Side-chain changes in a minibinder directed at a flavodoxin-like protein

An arginine on a helix of the target, a flavodoxin-like domain-containing protein from Bacillales, gave the site its most distinctive feature: a charged tip for salt bridges on a long stem for packing. Near it lay a nonpolar patch and several acidic residues. The binder was a 67-residue miniprotein. Every complex described here was modelled, and every binding outcome computed rather than measured.

Target sequence: MRTLVLYESLSGNTSRLAAIIAEMLEDKGVAVTIQPLRTFLNLKKEEGLALIQDKQKILIGTYTDDTHEPLELVEELLEEYDLAHADVAAFGTGDTQWGDRYCFAAREIARVYESAYPVLKIEQMPARNDLVTIEKWLEAMGSE

Starting binder sequence: MEKKRYFIDIFKNGKSRALRTVRLTDEEFEEYKSKATKYTENEINIYSIPLGDGVRLEVFSFEDLLN

A model of the two together, with the target as the first chain:
């Protein structure tokens, strides 16, 4: 099974979460490619297609703030690439001071790609107590 | 030398500030263990080294977490 992890991070929280996810998947024997979403979108189309076309799972993670930048990148991804061949799952970081609005961008990613998987939501910087949550999320996605 | 994956956490004044992954050989991890105070939390063996000024490092294995 080959997995692509795309992420966009502002303060380092989401990039650290993505790195932890990638390392945990590799420890389970999954072949993982990890790349910042902005870097991915700046690739030549041929290179972007080559990264996507053989991936069975694509995990997309971002942060939520009061800018629209994360959603604009997701819109660009939708316009430039077809991901229908892959299972898409979303993850994100945010601040729970916003109530259920934290990780809004990750929830939008899941909605847009019609993901069958729960959204992984982590408050701020991933901490030791979050590792069990991340592991359970990865186990729920599965088996293949 | 074969490296295995571990988590390393950096605490400042009792609060986790920088949880990340690290790759260590068995020798590197054994050296860490020899300098650490071990404790167990939720069946995870945690190796803690105080660094002074309210800072400490904690290291634990992916294997303990994934079991």
């Amino acid at each position: 099974m080959r997995t692509l992890v795309l992420y966009e991070s502002l303060s380092g929280n989401t990039s650290r979460l993505a790195a932890i996810i990638a390392e945990m998947l590799e420890d389970k024997g999954v072949a993982v490619t990890i790349q910042p979403l902005r870097t991915f979108l700046n690739l030549k189309k041929e290179e972007g297609l080559a990264l996507i076309q053989d991936k069975q799972k694509i995990l997309i993670g971002t942060y939520t703030d009061d800018t629209h930048e994360p959603l604009e990148l997701v819109e660009e991804l939708l316009e430039e690439y077809d991901l229908a061949h892959a299972d898409v799952a979303a993850f994100g970081t945010g601040d729970t001071q916003w109530g259920d609005r934290y990780c809004f961008a990750a929830r939008e990613i899941a909605r847009v790609y019609e993901s069958a998987y729960p959204v992984l939501k982590i408050e701020q910087m991933p901490a030791r107590n979050d590792l069990v949550t991340i592991e359970k999320w990865l186990e729920a996605m599965g088996s293949e | 030398m074969e490296k295995k994956r571990y988590f390393i956490d950096i605490f400042k004044n009792g609060k986790s500030r920088a949880l990340r992954t690290v790759r260590l050989t068995d020798e590197e991890f054994e050296e860490y263990k020899s300098k650490a105070t071990k404790y167990t939390e939720n069946e995870i063996n945690i190796y803690s080294i105080p660094l002074g000024d309210g800072v400490r490092l904690e290291v634990f294995s992916f294997e303990d977490l994934l079991n």

Each design was compared with the incumbent, the best binder up to that point, and its changes were carried forward only if it took over that role.

The first design carried F60A, which lowered predicted affinity relative to the starting binder. Phe60, on the binder's fifth strand, had rested against target Arg128 and Leu131. With alanine no reliable pose emerged, suggesting that the ring supplied packing a methyl group could not.

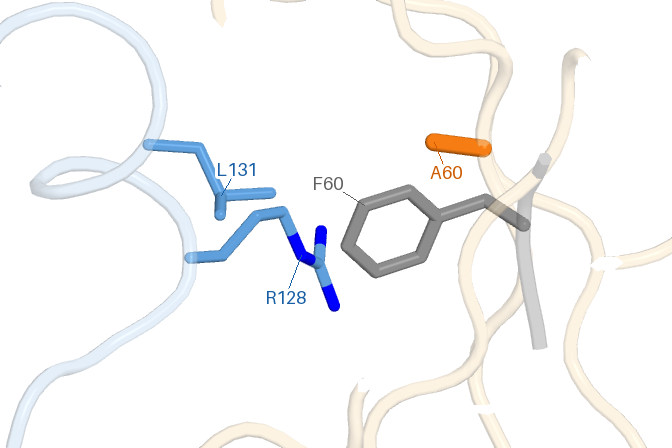
F60A beside target Arg128 and Leu131, with the old side chain gray, the new one orange and target residues blue. These views use one predicted model apiece and draw its polar contacts as dashes; some don't hold up in repeat predictions, and the text doesn't count them.

R5N/Y39D yielded a binder predicted to be looser. Binder Arg5, on the first strand, had formed salt bridges with target Glu23, Glu26 and Asp27, while third-strand Tyr39 had hydrogen-bonded to target Arg128. The variant could not be placed with confidence, and neither change could be blamed alone.

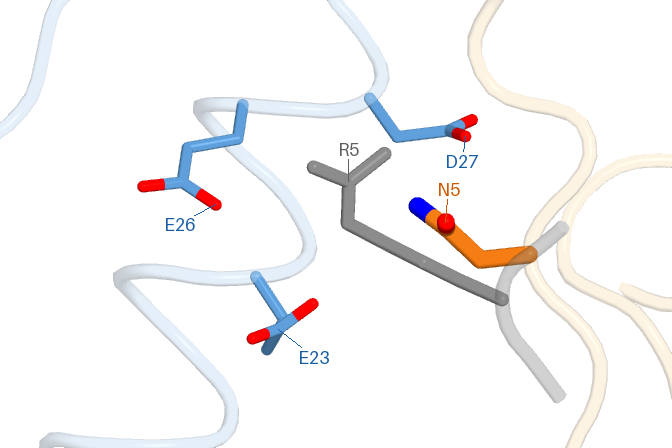
R5N laid onto the earlier pose, with target Glu23, Glu26 and Asp27.

Given R5K/F7H, computed binding stayed about level. The pose differed, with binder Lys5 touching target Glu23 but lacking the arginine's salt bridges. On the same strand, Phe7 had covered target Met24 and Leu131, whereas His7 met target Ala19 and hydrogen-bonded to Glu23. The new contacts may have offset the losses, and the starting binder remained the incumbent.

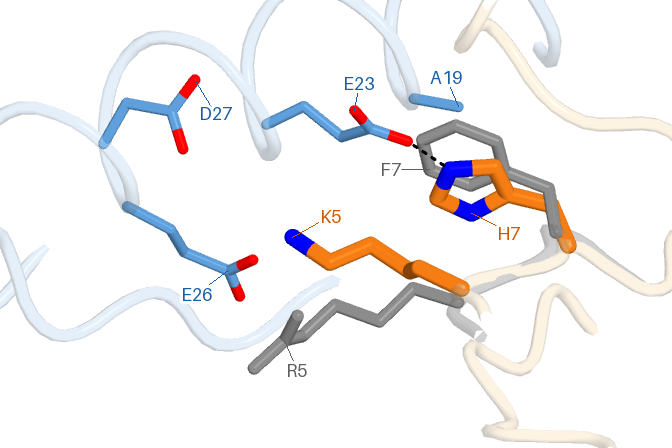
R5K/F7H with the old binder laid onto the new pose, near target Ala19, Glu23, Glu26 and Asp27.

Set against the incumbent, R20L/L65S came out worse in the predictions. Binder Arg20, on the second strand, had no consistent partner, but Leu65, on the second helix, had leaned on target Leu131. Losing that nonpolar contact might explain why no dependable pose was found, although the changes were not separated.

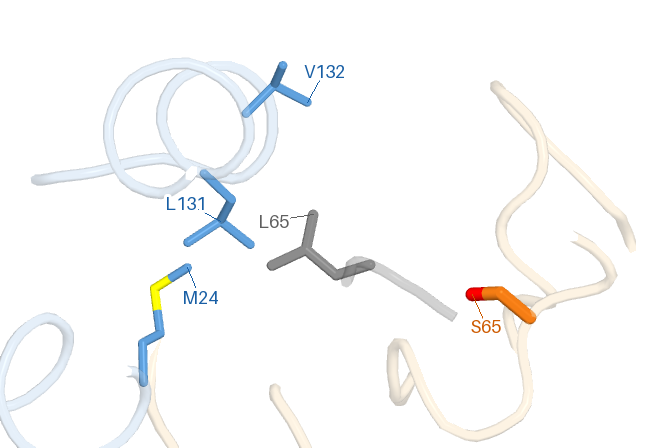
L65S laid onto the earlier pose, with target Met24, Leu131 and Val132.

The effect of F62H was to reduce predicted binding. Phe62, on the binder's second helix, had lain across target Glu23, Met24 and Asp27. Histidine gave no settled pose, perhaps because a smaller, polar ring suited the methionine less well.

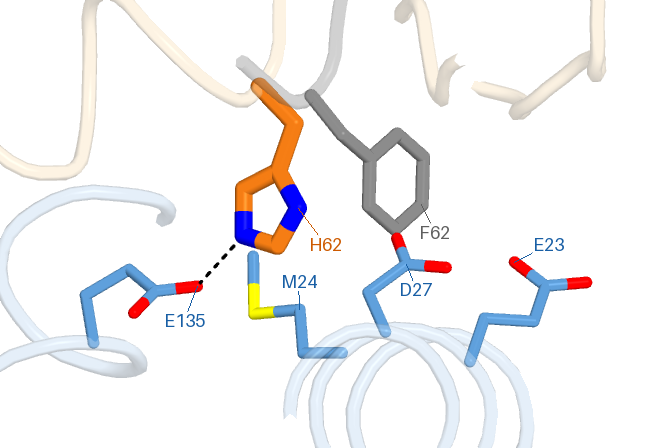
F62H with target Glu23, Met24, Asp27 and Glu135.

The outcome of F62Y was a less stable modelled complex. Tyrosine preserved the ring that had met those same target residues, yet the binder's placement was again uncertain. Its added hydroxyl may have been difficult to accommodate there.

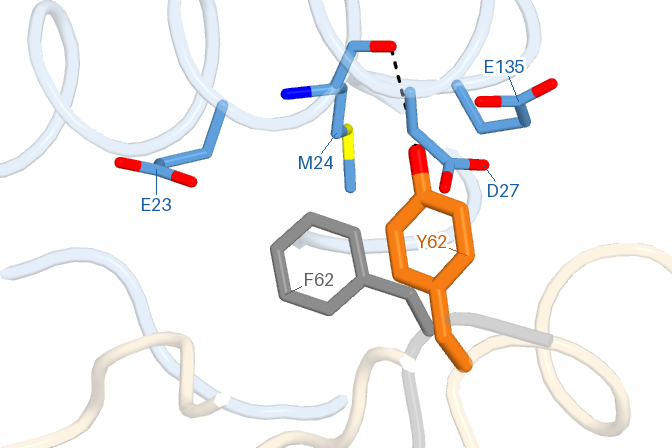
F62Y with target Glu23, Met24, Asp27 and Glu135.

Next came T21L, which raised predicted affinity greatly. On the binder's second strand, Thr21 had touched only target Glu23. Leu21 reached Asp27 as well and made a backbone hydrogen bond to Glu23. Elsewhere, binder Arg20 gained a salt bridge to target Glu23, and binder Tyr39 lost its hydrogen bond to target Arg128. The larger nonpolar side chain probably seated the strand better against the helix. This design became the incumbent.

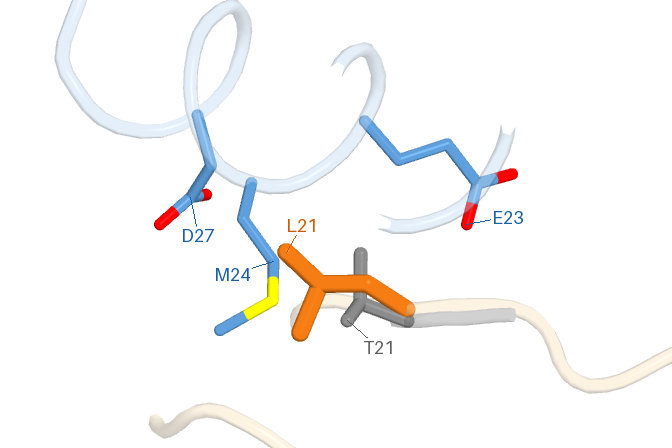
T21L with the old binder laid onto the new pose, near target Glu23, Met24 and Asp27.

Applied to that binder, E41D yielded tighter predicted binding. Both glutamate and aspartate at this third-strand position formed a salt bridge with target Arg128, so the contacts did not explain the gain, though a shorter side chain may lose less freedom on pairing. The change was kept alongside T21L.

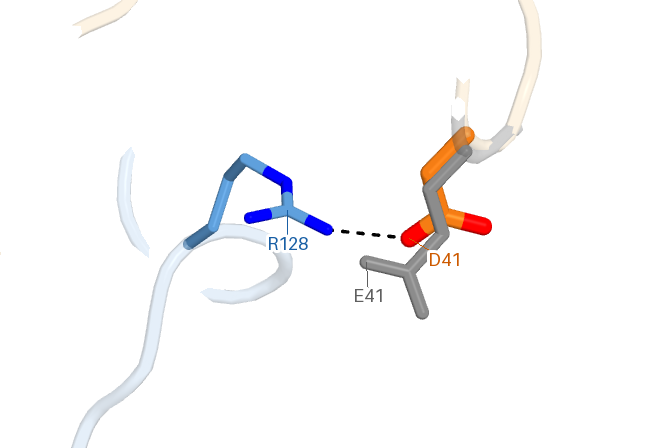
E41D with target Arg128.

With R5H, computed binding dropped sharply. In the incumbent, binder Arg5 now paired with target Glu135, despite lying near the like charge of target Lys28. Histidine, shorter and mostly neutral, presumably could not sustain that bridge, and no trustworthy pose resulted.

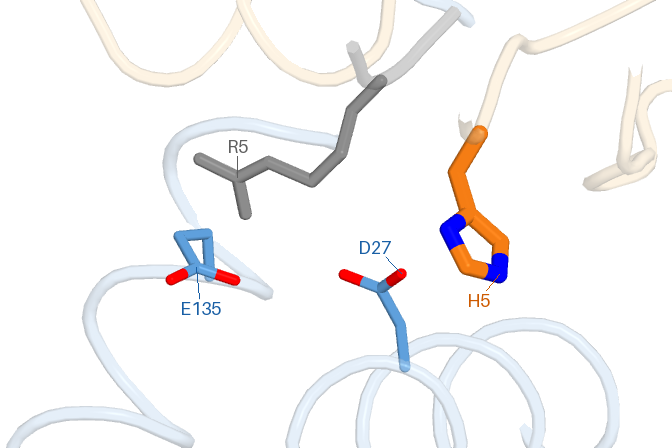
R5H with target Asp27 and Glu135.

Compared with the incumbent, F62L was predicted to be far worse. Binder Phe62 by then sat against target Met24, Leu131 and Glu135, whereas leucine only grazed target Asp27. In this background, the smaller side chain apparently left that surface poorly covered.

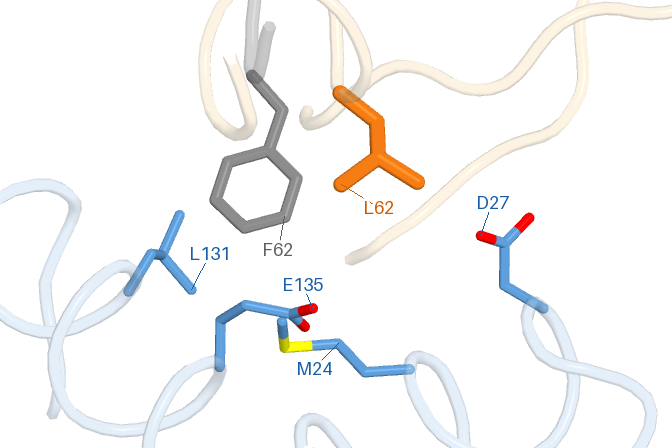
F62L with target Met24, Asp27, Leu131 and Glu135.

What R20E did to predicted binding was to reduce it severely. Binder Arg20 had paired with target Glu23; the glutamate paired instead with target Arg16, and the pose shifted. Binder Arg5 left target Glu135 for Glu23 and Asp27, binder Phe7 moved from target Met24 to Ile20, and binder Ser16 lost its hydrogen bond to target Arg16. Reversing the charge seemed to push the binder into a poorer arrangement, despite the new salt bridges.

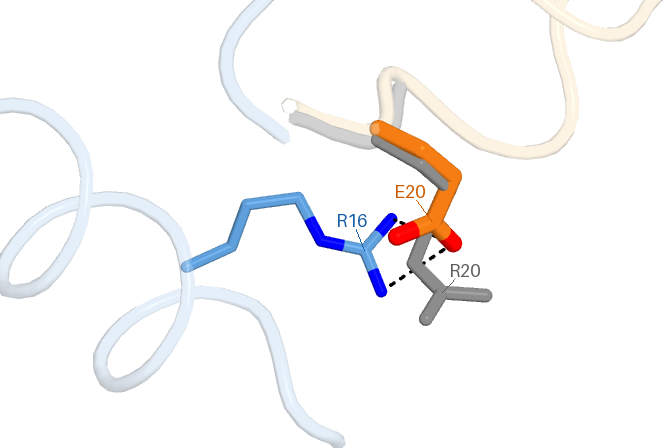
R20E with the old binder laid onto the new pose, near target Arg16.

R17I/F62L stabilized the modelled complex. Binder position 17, on the second strand, only brushed target Arg16 before and after, and Leu62 kept just faint contact with target Met24 and Leu131. Because F62L alone had fared far worse against the same incumbent, the difference pointed to R17I, at least alongside Leu62. The contacts gave no clear reason, though removing a positive charge near target Arg16 may have eased repulsion. Both changes passed into the new incumbent.

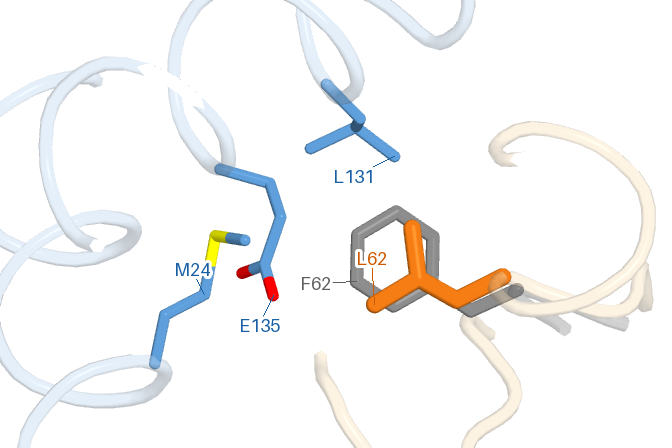
F62L, from the paired design, with target Met24, Leu131 and Glu135.

The following design carried R20Y, which lowered expected affinity markedly. Tyrosine scarcely reached target Glu23, where the arginine had provided both packing and a salt bridge, and binder Leu19 lost contact with target Ala127. Together with R20E, this suggested that the position needed a positive charge.

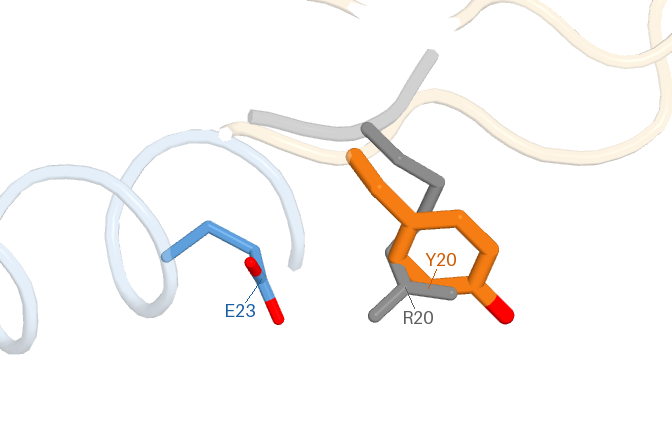
R20Y with target Glu23.

L19I/L66F yielded a looser binder in the predictions. On the second strand, Ile19 retained target Ile20 and Ala127 but exchanged Leu131 for Arg16. On the second helix, Phe66 met target Val132 and Glu135 as leucine had. Binder Leu62 gained packing with target Leu131, but binder Leu65 parted from target Arg128 and Leu131, and binder Arg23 no longer rested on target Asp27. Either altered shape could have disturbed the neighboring packing.

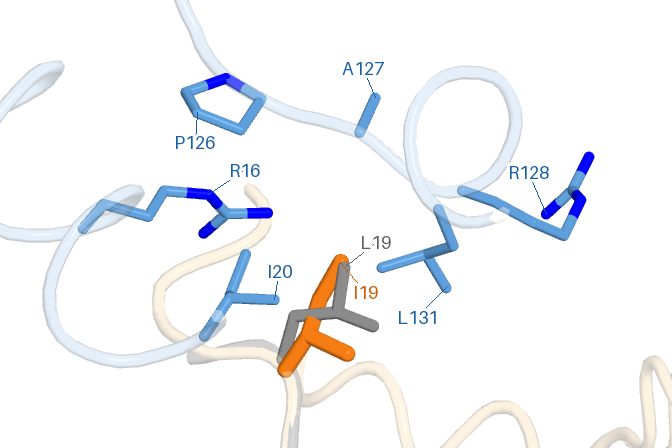
L19I with target Arg16, Ile20, Pro126, Ala127, Arg128 and Leu131.

Given A18T/L21M, computed binding fell. Binder position 18, on the second strand, stayed at the margin of target Arg16. Met21 kept the backbone hydrogen bond to target Glu23 and the contacts with Met24 and Asp27, but no longer packed against Glu23. Branched leucine may have fitted better, although an effect of the threonine could not be excluded.

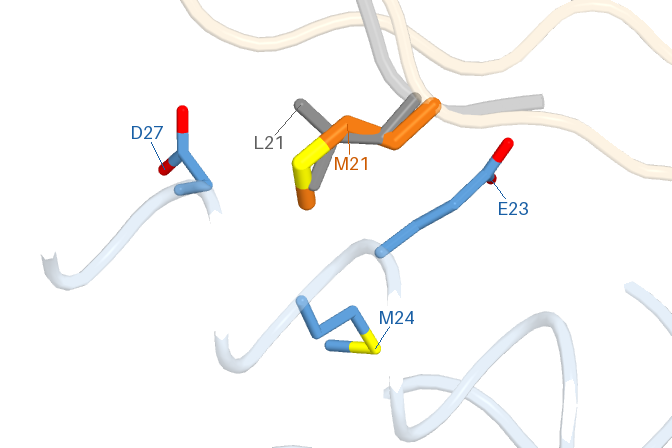
L21M with target Glu23, Met24 and Asp27.

Against the incumbent, S16P/Y32L ranked far worse in predicted binding. Proline, on the second strand, replaced the serine's hydrogen bond to target Arg16 with simple packing, while position 32, on the binder's first helix, had no lasting target contact in either form. Binder Arg5 switched its salt bridge from target Glu135 to Asp27, binder Asp9 gained one to target Arg16, and binder Leu19 lost target Ala127. Proline may have distorted the strand, or Y32L may have unsettled the fold.

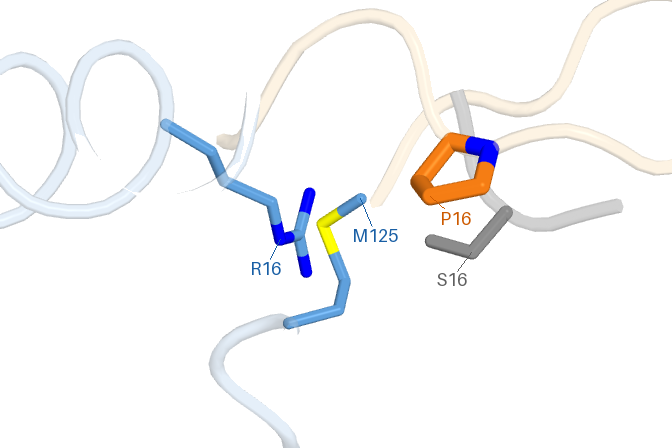
S16P with target Arg16 and Met125.

The best design overall therefore carried R17I/T21L/E41D/F62L. It was predicted to bind far better than the starting binder, and its interface was modelled with confidence.

Final binder sequence: MEKKRYFIDIFKNGKSIALRLVRLTDEEFEEYKSKATKYTDNEINIYSIPLGDGVRLEVFSLEDLLN

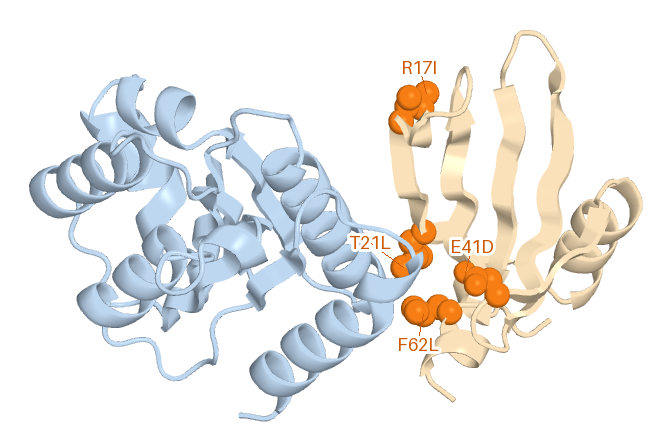
The final complex, with the target pale blue, the binder pale orange and side chains that differ from the start as orange spheres.

Taken together, the predictions favored a nonpolar center bordered by complementary charges. The binder's second strand carried much of the interface, with Leu21 against target Glu23, Met24 and Asp27, Leu19 against target Ile20, Ala127 and Leu131, and Ser16 hydrogen-bonded to target Arg16. Binder Phe7, Phe60, Leu65 and Leu66 extended the nonpolar cover. Arginines at binder positions 5, 20 and 23 answered target Glu135, Glu23 and Asp27, respectively. Target Arg128 was held by packing from binder Ile46 and Phe60 and by acids at binder positions 41 and 58, with aspartate preferred at 41.

The predictions disfavored alanine at binder position 60, glutamate or tyrosine at 20, histidine at 5 and, less certainly, proline at 16 or serine at 65. At position 62 they preferred phenylalanine to every single replacement tried, and accepted leucine only when isoleucine replaced arginine at 17.